User: The target is the energy transducer TonB from Pseudomonadota: MRWLRQPNGDDYVRFYPQRAMERDQEGSATVECIVDANGRLSCTIISEDPPGWGFGEATLRIARQFQVAPQTSDGRPTQGGRIRRTIRWQLQ

The starting nanobody, numbered sequentially along its chain, is: QVQLVESGGALVQPGGSLRLSCAASGFTGRIKAARWYRQAPGKEREWVAGMIVKIGLISYEDSVKGRFTISRDDARNTVYLQMNSLKPEDTAVYYCNVIFDDEYWGQGTQVTVSS

Co-folded model of the target and the binder:
């Protein structure tokens, strides 16, 4: 799977959940994404730890910024591919 | 009583520089995070720059990278946005957003870049 855009530190600063930042709360979230015809990700939240701090939604927002190439390097479509990603939201 | 006071907005020519300040008073503790946003007439507010203080992470919107610098002065509880090489498309009301134990917004300061 070839990435045209990947998660980076800019996404952390932009999307760290407000309430979690106020309380120095850390956490993680896992999303599962399906690659669409344009290489964009359509994602659902699989888990949040801890729940209730917005880490799932923040991780979805990060996922909307990313795109994979619509074809693999050998020419096969990436559409329908499954990607599971865990983002750790840390203040250390 | 908690207050954020933004200042530094002005009319400047293209290529000019401005430094925006966002001074926090009445807070207990130190700034945990800061972000700058801007809103041009008829447009949605957009994120410009931000920092997470505890881990030293600073980031910028692509269109301002290399031209704008976010910084802070812990002794004064003040956040800055240094804006260099200003362009007409940077014209907007700039808002600071600061997080302590709660989230606070400034009133906005107008930056106009015009010949």
């Amino acid at each position: 799977m070839r990435w045209l855009r990947q998660p980076n530190g800019d996404d952390y600063v932009r999307f760290y959940p407000q309430r979690a930042m106020e309380r120095d709360q850390e956490g993680s979230a896992t999303v599962e994404c399906i690659v669409d015809a344009n290489g964009r990700l359509s994602c659902t939240i699989i888990s949040e730890d801890p729940p209730g701090w917005g880490f799932g939604e923040a991780t979805l927002r990060i996922a909307r910024q990313f795109q994979v190439a619509p074809q693999t390097s050998d020419g096969r479509p990436t559409q329908g591919g499954r990607i599971r990603r865990t983002i750790r939201w840390q203040l250390q | 009583q908690v207050q954020l006071v933004e200042s530094g907005g002005a009319l400047v020519q293209p290529g000019g520089s401005l430094r925006l300040s966002c001074a926090a008073s009445g807070f207990t503790g130190r700034i945990k995070a800061a972000r700058w946003y801007r809103q041009a007439p008829g447009k949605e507010r957009e994120w410009v720059a931000g920092m997470i203080v505890k881990i030293g992470l600073i980031s910028y919107e692509d269109s301002v990278k290399g031209r704008f610098t976010i910084s802070r002065d812990d002794a004064r509880n003040t956040v800055y946005l240094q804006m260099n090489s200003l362009k007409p498309e940077d014209t907007a009301v700039y808002y600071c957003n600061v997080i302590f134990d709660d989230e606070y917004w400034g009133q906005g300061t107008q930056v106009t870049v015009s010949s």

Advisor: All structures and shifts in binding discussed here are computed predictions, unconfirmed by measurement.

User: What does p.Lys54Val/p.Phe100Val do to the binder?

Advisor: Lys54 in CDR2 rests against target Leu91, while Phe100 in CDR3 grazes target Glu22. The design is a poorer predicted binder, so the start remains the baseline. No reliable pose emerges, and neither edit can be blamed alone.

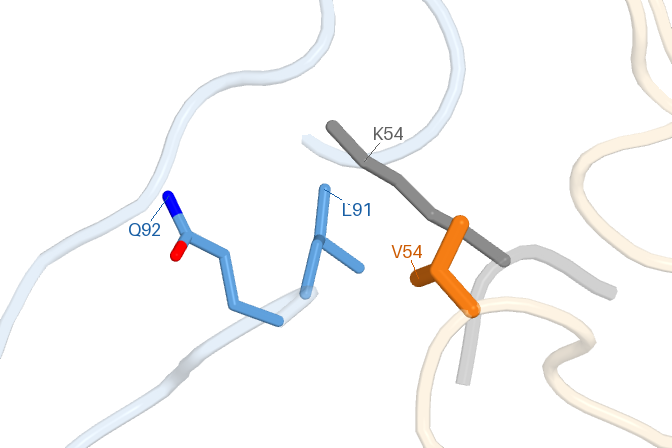
The p.Lys54Val edit beside target Leu91 and Gln92, with the old side chain gray, the new one orange and target residues blue. In every panel, a dashed line is a polar contact in that particular model; the description keeps to bonds found in a majority of the models.

User: What about p.Asp102Pro?

Advisor: Asp102 in CDR3 sits near target Glu22, another negative charge. The predicted effect is positive, and this becomes the baseline. Pro102 only brushes Glu22, so relief of repulsion is the likely benefit. It comes despite binder Lys32 and Lys54 losing their packing against target Asp24 and Leu91, respectively, and binder Asp101 losing a backbone hydrogen bond to target Arg23.

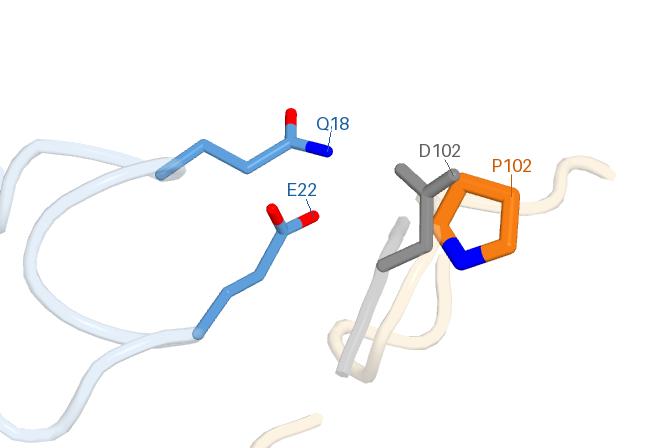
The p.Asp102Pro edit with target Gln18 and Glu22.

User: How does p.Ala34Pro/p.Pro102Gly fare?

Advisor: Ala34 in CDR1 has no lasting target contact, and binder Pro102 skims target Glu22. This design is a far better predicted binder and is carried forward. Pro34 and Gly102 add no contacts, and binder Arg35 loses its hydrogen bonds to the backbone of target Val13 and Tyr16. The contacts do not explain the gain, though altered backbone shape or flexibility might.

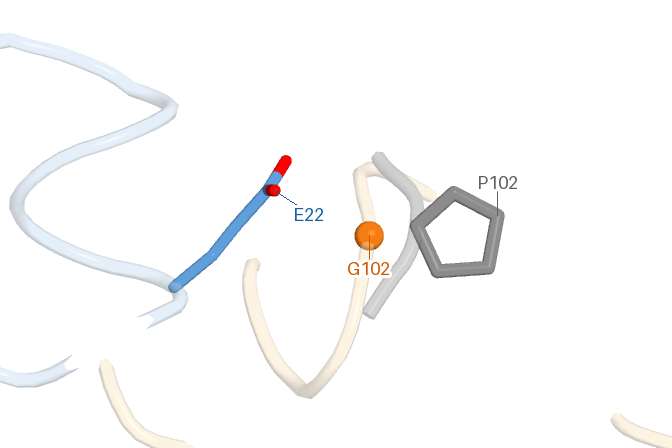
The p.Pro102Gly edit beside target Glu22.

User: And p.Lys32Leu/p.Asp101Glu?

Advisor: Lys32 in CDR1 lies against target Met21 and Glu22, hydrogen-bonds to the Glu22 backbone and forms a salt bridge with target Asp24. Asp101 in CDR3 hardly reaches Glu22. The pair is predicted to be highly damaging and is dropped. There is no dependable pose, but leucine cannot supply either of lysine's polar interactions, which may contribute.

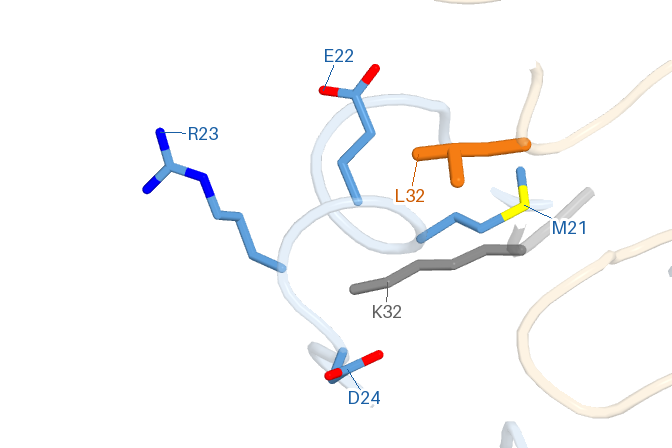
The p.Lys32Leu edit with target Met21, Glu22, Arg23 and Asp24.

User: What happens with p.Leu57Arg/p.Phe100Gly?

Advisor: Leu57 in CDR2 leans on target Val13, and binder Phe100 has marginal contact with target Glu22. The edits are predicted to be advantageous, and both join the baseline. Arg57 and Gly100 keep those same contacts, leaving the cause unclear. Arginine's long stem can pack much as leucine does, and its charge might suit nearby target Asp10.

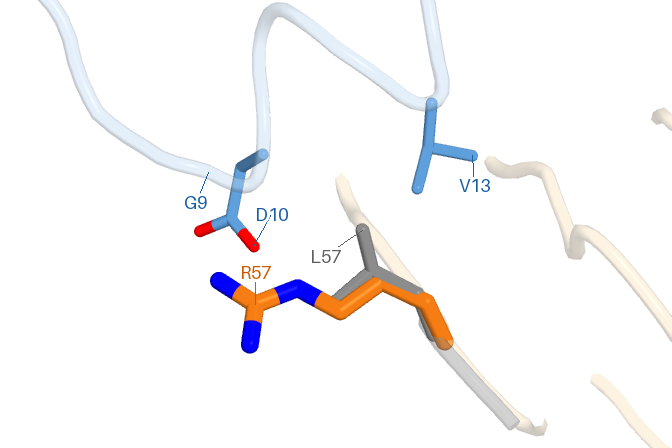
The p.Leu57Arg edit with target Gly9, Asp10 and Val13.

User: What does p.Lys32His do?

Advisor: Binder Lys32 still engages target Met21, Glu22 and Asp24. The predicted effect is strongly negative, so lysine stays. The complex cannot be modelled with confidence, but histidine is shorter and mostly uncharged, so it probably cannot maintain the salt bridge. This single edit shows that position 32 matters in its own right.

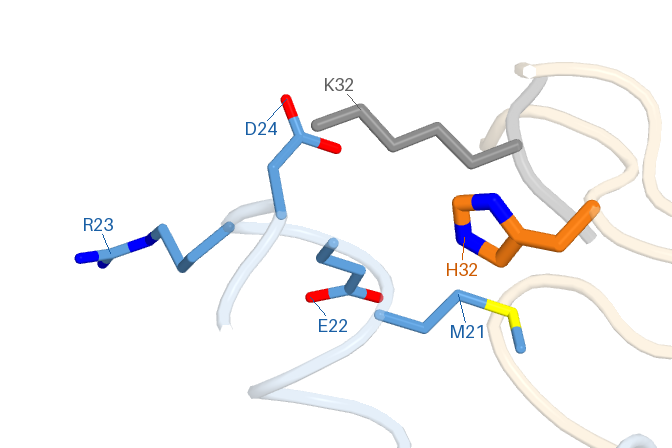
The p.Lys32His edit with target Met21, Glu22, Arg23 and Asp24.

User: How about p.Ile58Lys?

Advisor: Ile58 in CDR2 makes only glancing contact with target Asp10. The edit is predicted to be tolerated, without gain, and the baseline stands. Lys58 is just as peripheral, suggesting that an opposite charge offers little unless positioned to pair.

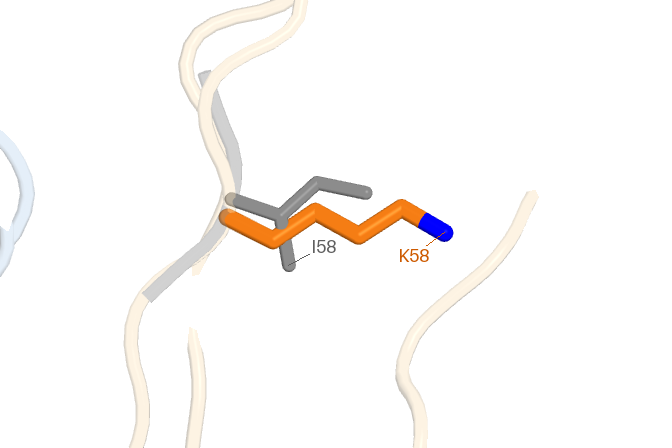
The p.Ile58Lys edit, with no target residue close enough to draw.

User: What comes of p.Ile55Leu/p.Ser59Thr?

Advisor: In CDR2, Ile55 packs against target Leu91 and Gln92, while Ser59 touches target Asp10 and Val13 and hydrogen-bonds to the Asp10 backbone. The design is a poorer predicted binder and is set aside. Both new residues keep their packing partners, but Thr59 bonds to Asp10 without that backbone link. Either this shift or leucine's different branching could worsen the fit.

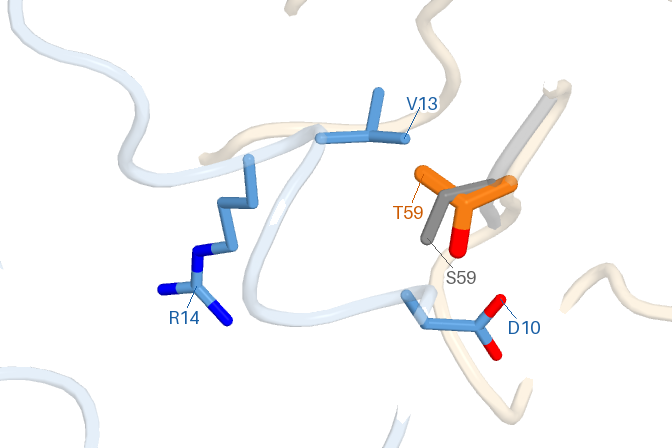
The p.Ser59Thr edit with target Asp10, Val13 and Arg14.

User: And p.Gly100Ile?

Advisor: Binder Gly100 scarcely meets target Glu22. The predicted effect is neutral, so glycine remains. Ile100 makes no more contact, suggesting that extra bulk here does little for the interface.

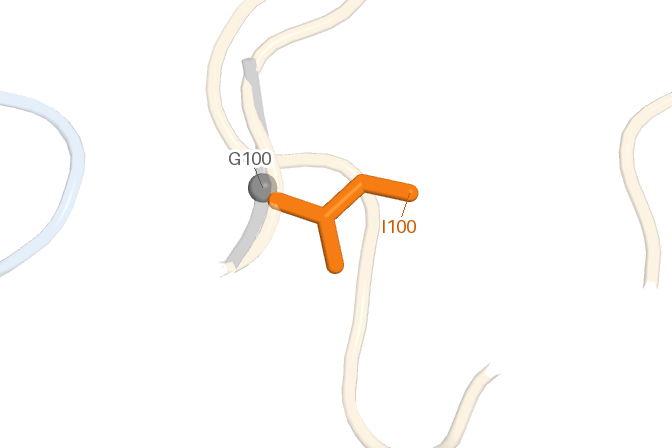
The p.Gly100Ile edit, with no target residue near enough to show.

User: How does p.Met51Lys/p.Ile52Asp compare?

Advisor: In CDR2, Met51 grazes target Val13, whereas Ile52 nestles against target Val13, Tyr16 and Met21. This is a far poorer predicted binder, and the baseline holds. No trustworthy pose results. Burying aspartate against that hydrophobic patch would probably be costly, though the new lysine may also contribute.

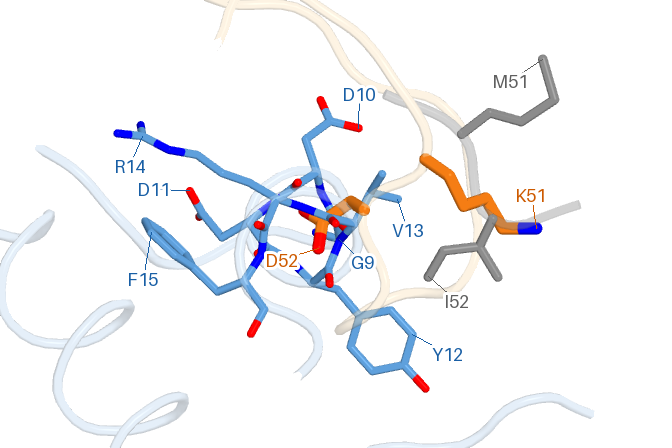
The p.Met51Lys/p.Ile52Asp edits laid onto the baseline pose, with target residues Gly9 through Phe15.

User: What about p.Arg57Lys?

Advisor: Binder Arg57 rests on target Val13. Lysine is predicted to be tolerated but no better, so arginine is retained. Lys57 touches Val13 and also target Gly9, and the two long, positive side chains appear interchangeable here.

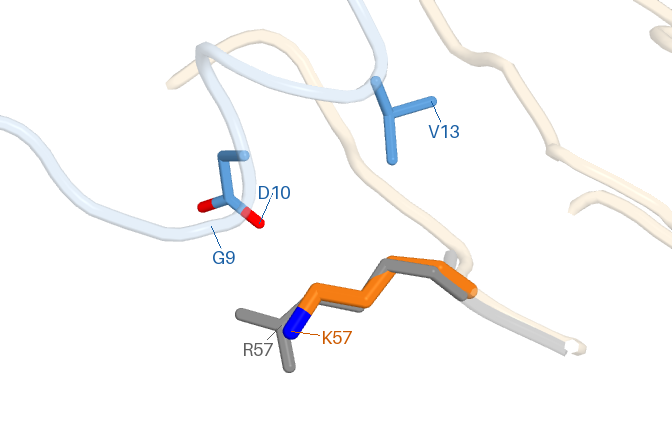
The p.Arg57Lys edit with target Gly9, Asp10 and Val13.

User: What is the effect of p.Glu103Leu?

Advisor: Glu103 in CDR3 lies against target Gln18. The design is a comparable predicted binder, leaving the baseline unchanged. Leu103 preserves the packing, so this contact apparently does not need a charge.

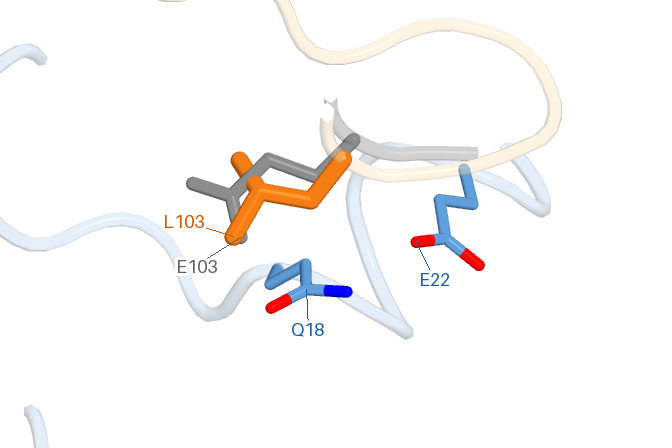
The p.Glu103Leu edit with target Gln18 and Glu22.

User: And p.Ile52Thr/p.Glu103Pro?

Advisor: Binder Ile52 covers target Val13, Tyr16 and Met21, and binder Glu103 meets target Gln18. Together the edits are predicted to be severely damaging, and neither is kept. The pose is too uncertain to assign contacts. Threonine offers less hydrophobic surface and proline may distort CDR3, so either could be responsible.

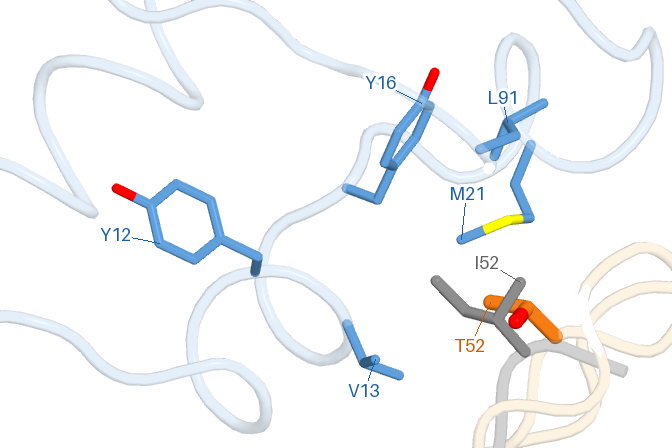
The p.Ile52Thr edit with target Tyr12, Val13, Tyr16, Met21 and Leu91.

User: What happens with p.Ile52Leu/p.Lys54Ser?

Advisor: Binder Ile52 has those same three partners, while binder Lys54 now only skims target Asp24 and Leu91. The predicted effect is markedly negative, so the baseline stays. Leu52 retains target Val13 and Met21 but loses Tyr16, and Ser54 gains a hydrogen bond to the Leu91 backbone. Isoleucine's shape may matter beyond its hydrophobicity, although losing the lysine could also count.

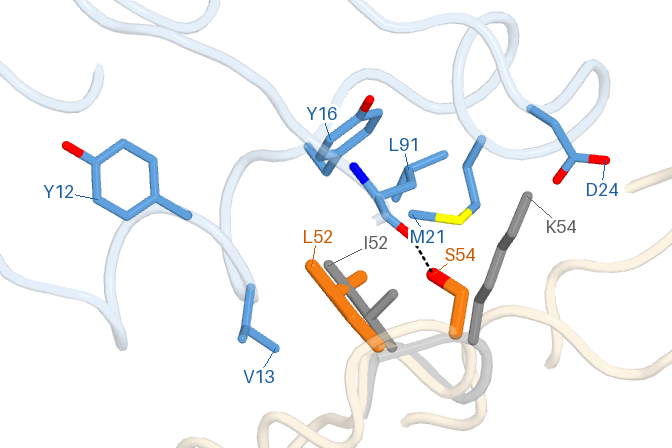
The p.Ile52Leu/p.Lys54Ser edits with target residues including Val13, Tyr16, Met21 and Leu91.

User: How does p.Gly100Pro fare?

Advisor: Binder Gly100 lightly brushes target Glu22. Proline gives a much poorer predicted binder and is not adopted. Its own contact is similar, but binder Lys32 and Ile99 lose their packing with target Met21, and binder Glu103 loses target Gln18. Binder Asp101 also approaches the like-charged Glu22. Proline's rigidity probably rearranges the loop, and the return of binder Arg35's bonds to the target Val13 and Tyr16 backbone does not compensate.

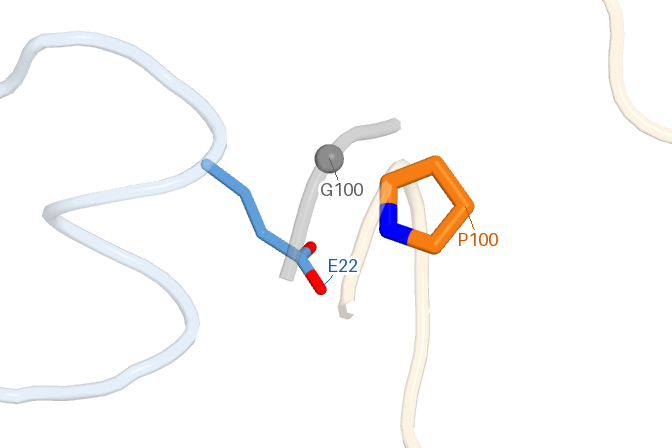
The p.Gly100Pro edit beside target Glu22.

User: What does p.Gly50Ser/p.Ile99Phe do?

Advisor: Gly50 in CDR2 just reaches target Val13, while Ile99 in CDR3 fits against target Gln18, Met21 and Glu22. The pair is predicted to be very damaging and is discarded. No convincing pose is available, but both edits add bulk, so crowding at either site is plausible.

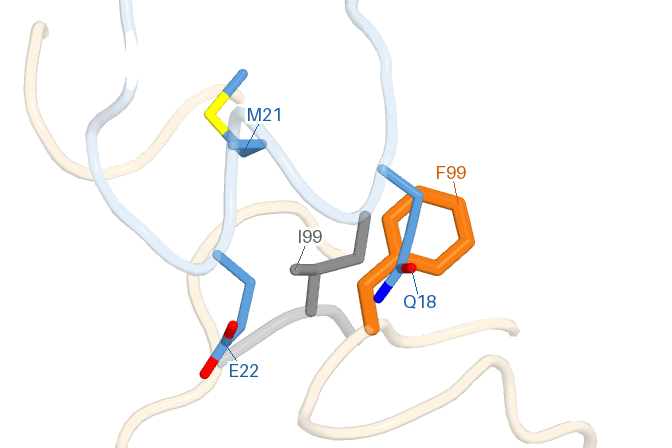
The p.Ile99Phe edit with target Gln18, Met21 and Glu22.

User: How about p.Ile52Tyr/p.Arg57Asp?

Advisor: Binder Ile52 sits on target Val13, Tyr16 and Met21, and binder Arg57 shares Val13. The predicted effect is sharply negative, and the baseline is kept. Without a reliable pose the reasons are tentative: tyrosine may be too large, and aspartate may pack poorly or repel target Asp10.

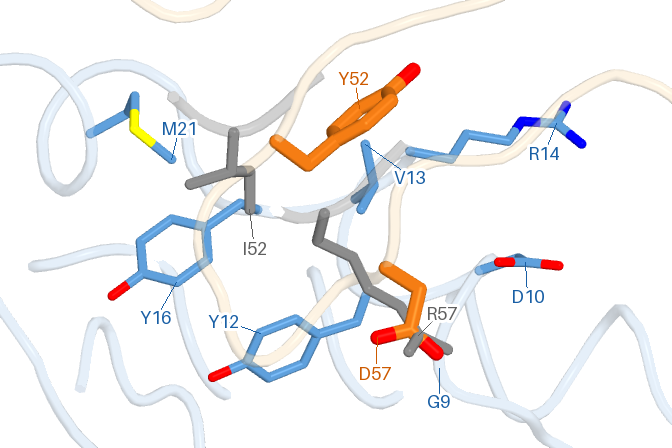
The p.Ile52Tyr/p.Arg57Asp edits laid onto the baseline pose, with target residues including Asp10, Val13, Tyr16 and Met21.

User: Which design is best overall?

Advisor: The one carrying p.Ala34Pro/p.Leu57Arg/p.Phe100Gly/p.Asp102Gly. It is a far better predicted binder than the start, with an interface modelled at moderate confidence.

Its sequence is: QVQLVESGGALVQPGGSLRLSCAASGFTGRIKAPRWYRQAPGKEREWVAGMIVKIGRISYEDSVKGRFTISRDDARNTVYLQMNSLKPEDTAVYYCNVIGDGEYWGQGTQVTVSS

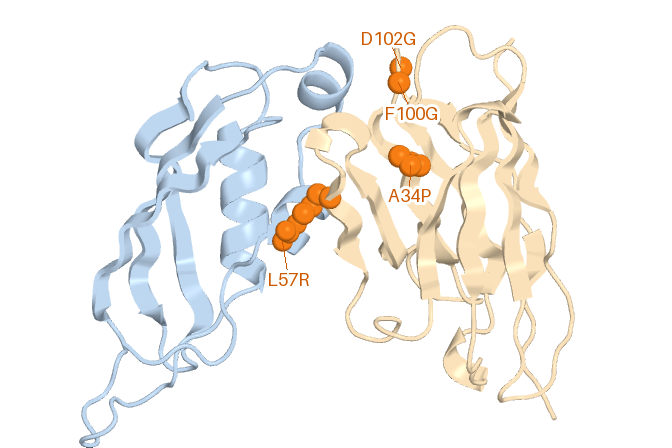
The whole final complex, with the target pale blue, the binder pale orange and side chains that differ from the start as orange spheres.

User: What does this target want from a binder?

Advisor: The predictions favor a closely fitted hydrophobic center with polar contacts around it. Binder Ile52 covers target Val13, Tyr16 and Met21, with binder Ala33 and Ile99 also meeting Met21. Binder Trp47 packs against target Arg14, and binder Ile55 against target Leu91 and Gln92. Every design replacing Ile52 or Ile99 is a far poorer predicted binder, though each carries a second edit.

Around that center, the clearest preference is for lysine at binder position 32, reaching target Asp24 and the Glu22 backbone. Binder Ser59 bonds to the target Asp10 backbone. Binder Asp62 and Lys65 form modelled salt bridges with target Arg5 and Asp10, respectively, although no edit probes them. Binder position 57 accepts arginine or lysine, and 103 accepts glutamate or leucine.

The predictions also favor proline at binder position 34 together with glycine at 102. They argue against a negative charge close to target Glu22, proline at binder position 100 and, less certainly, any change in size, shape or polarity at the central isoleucines.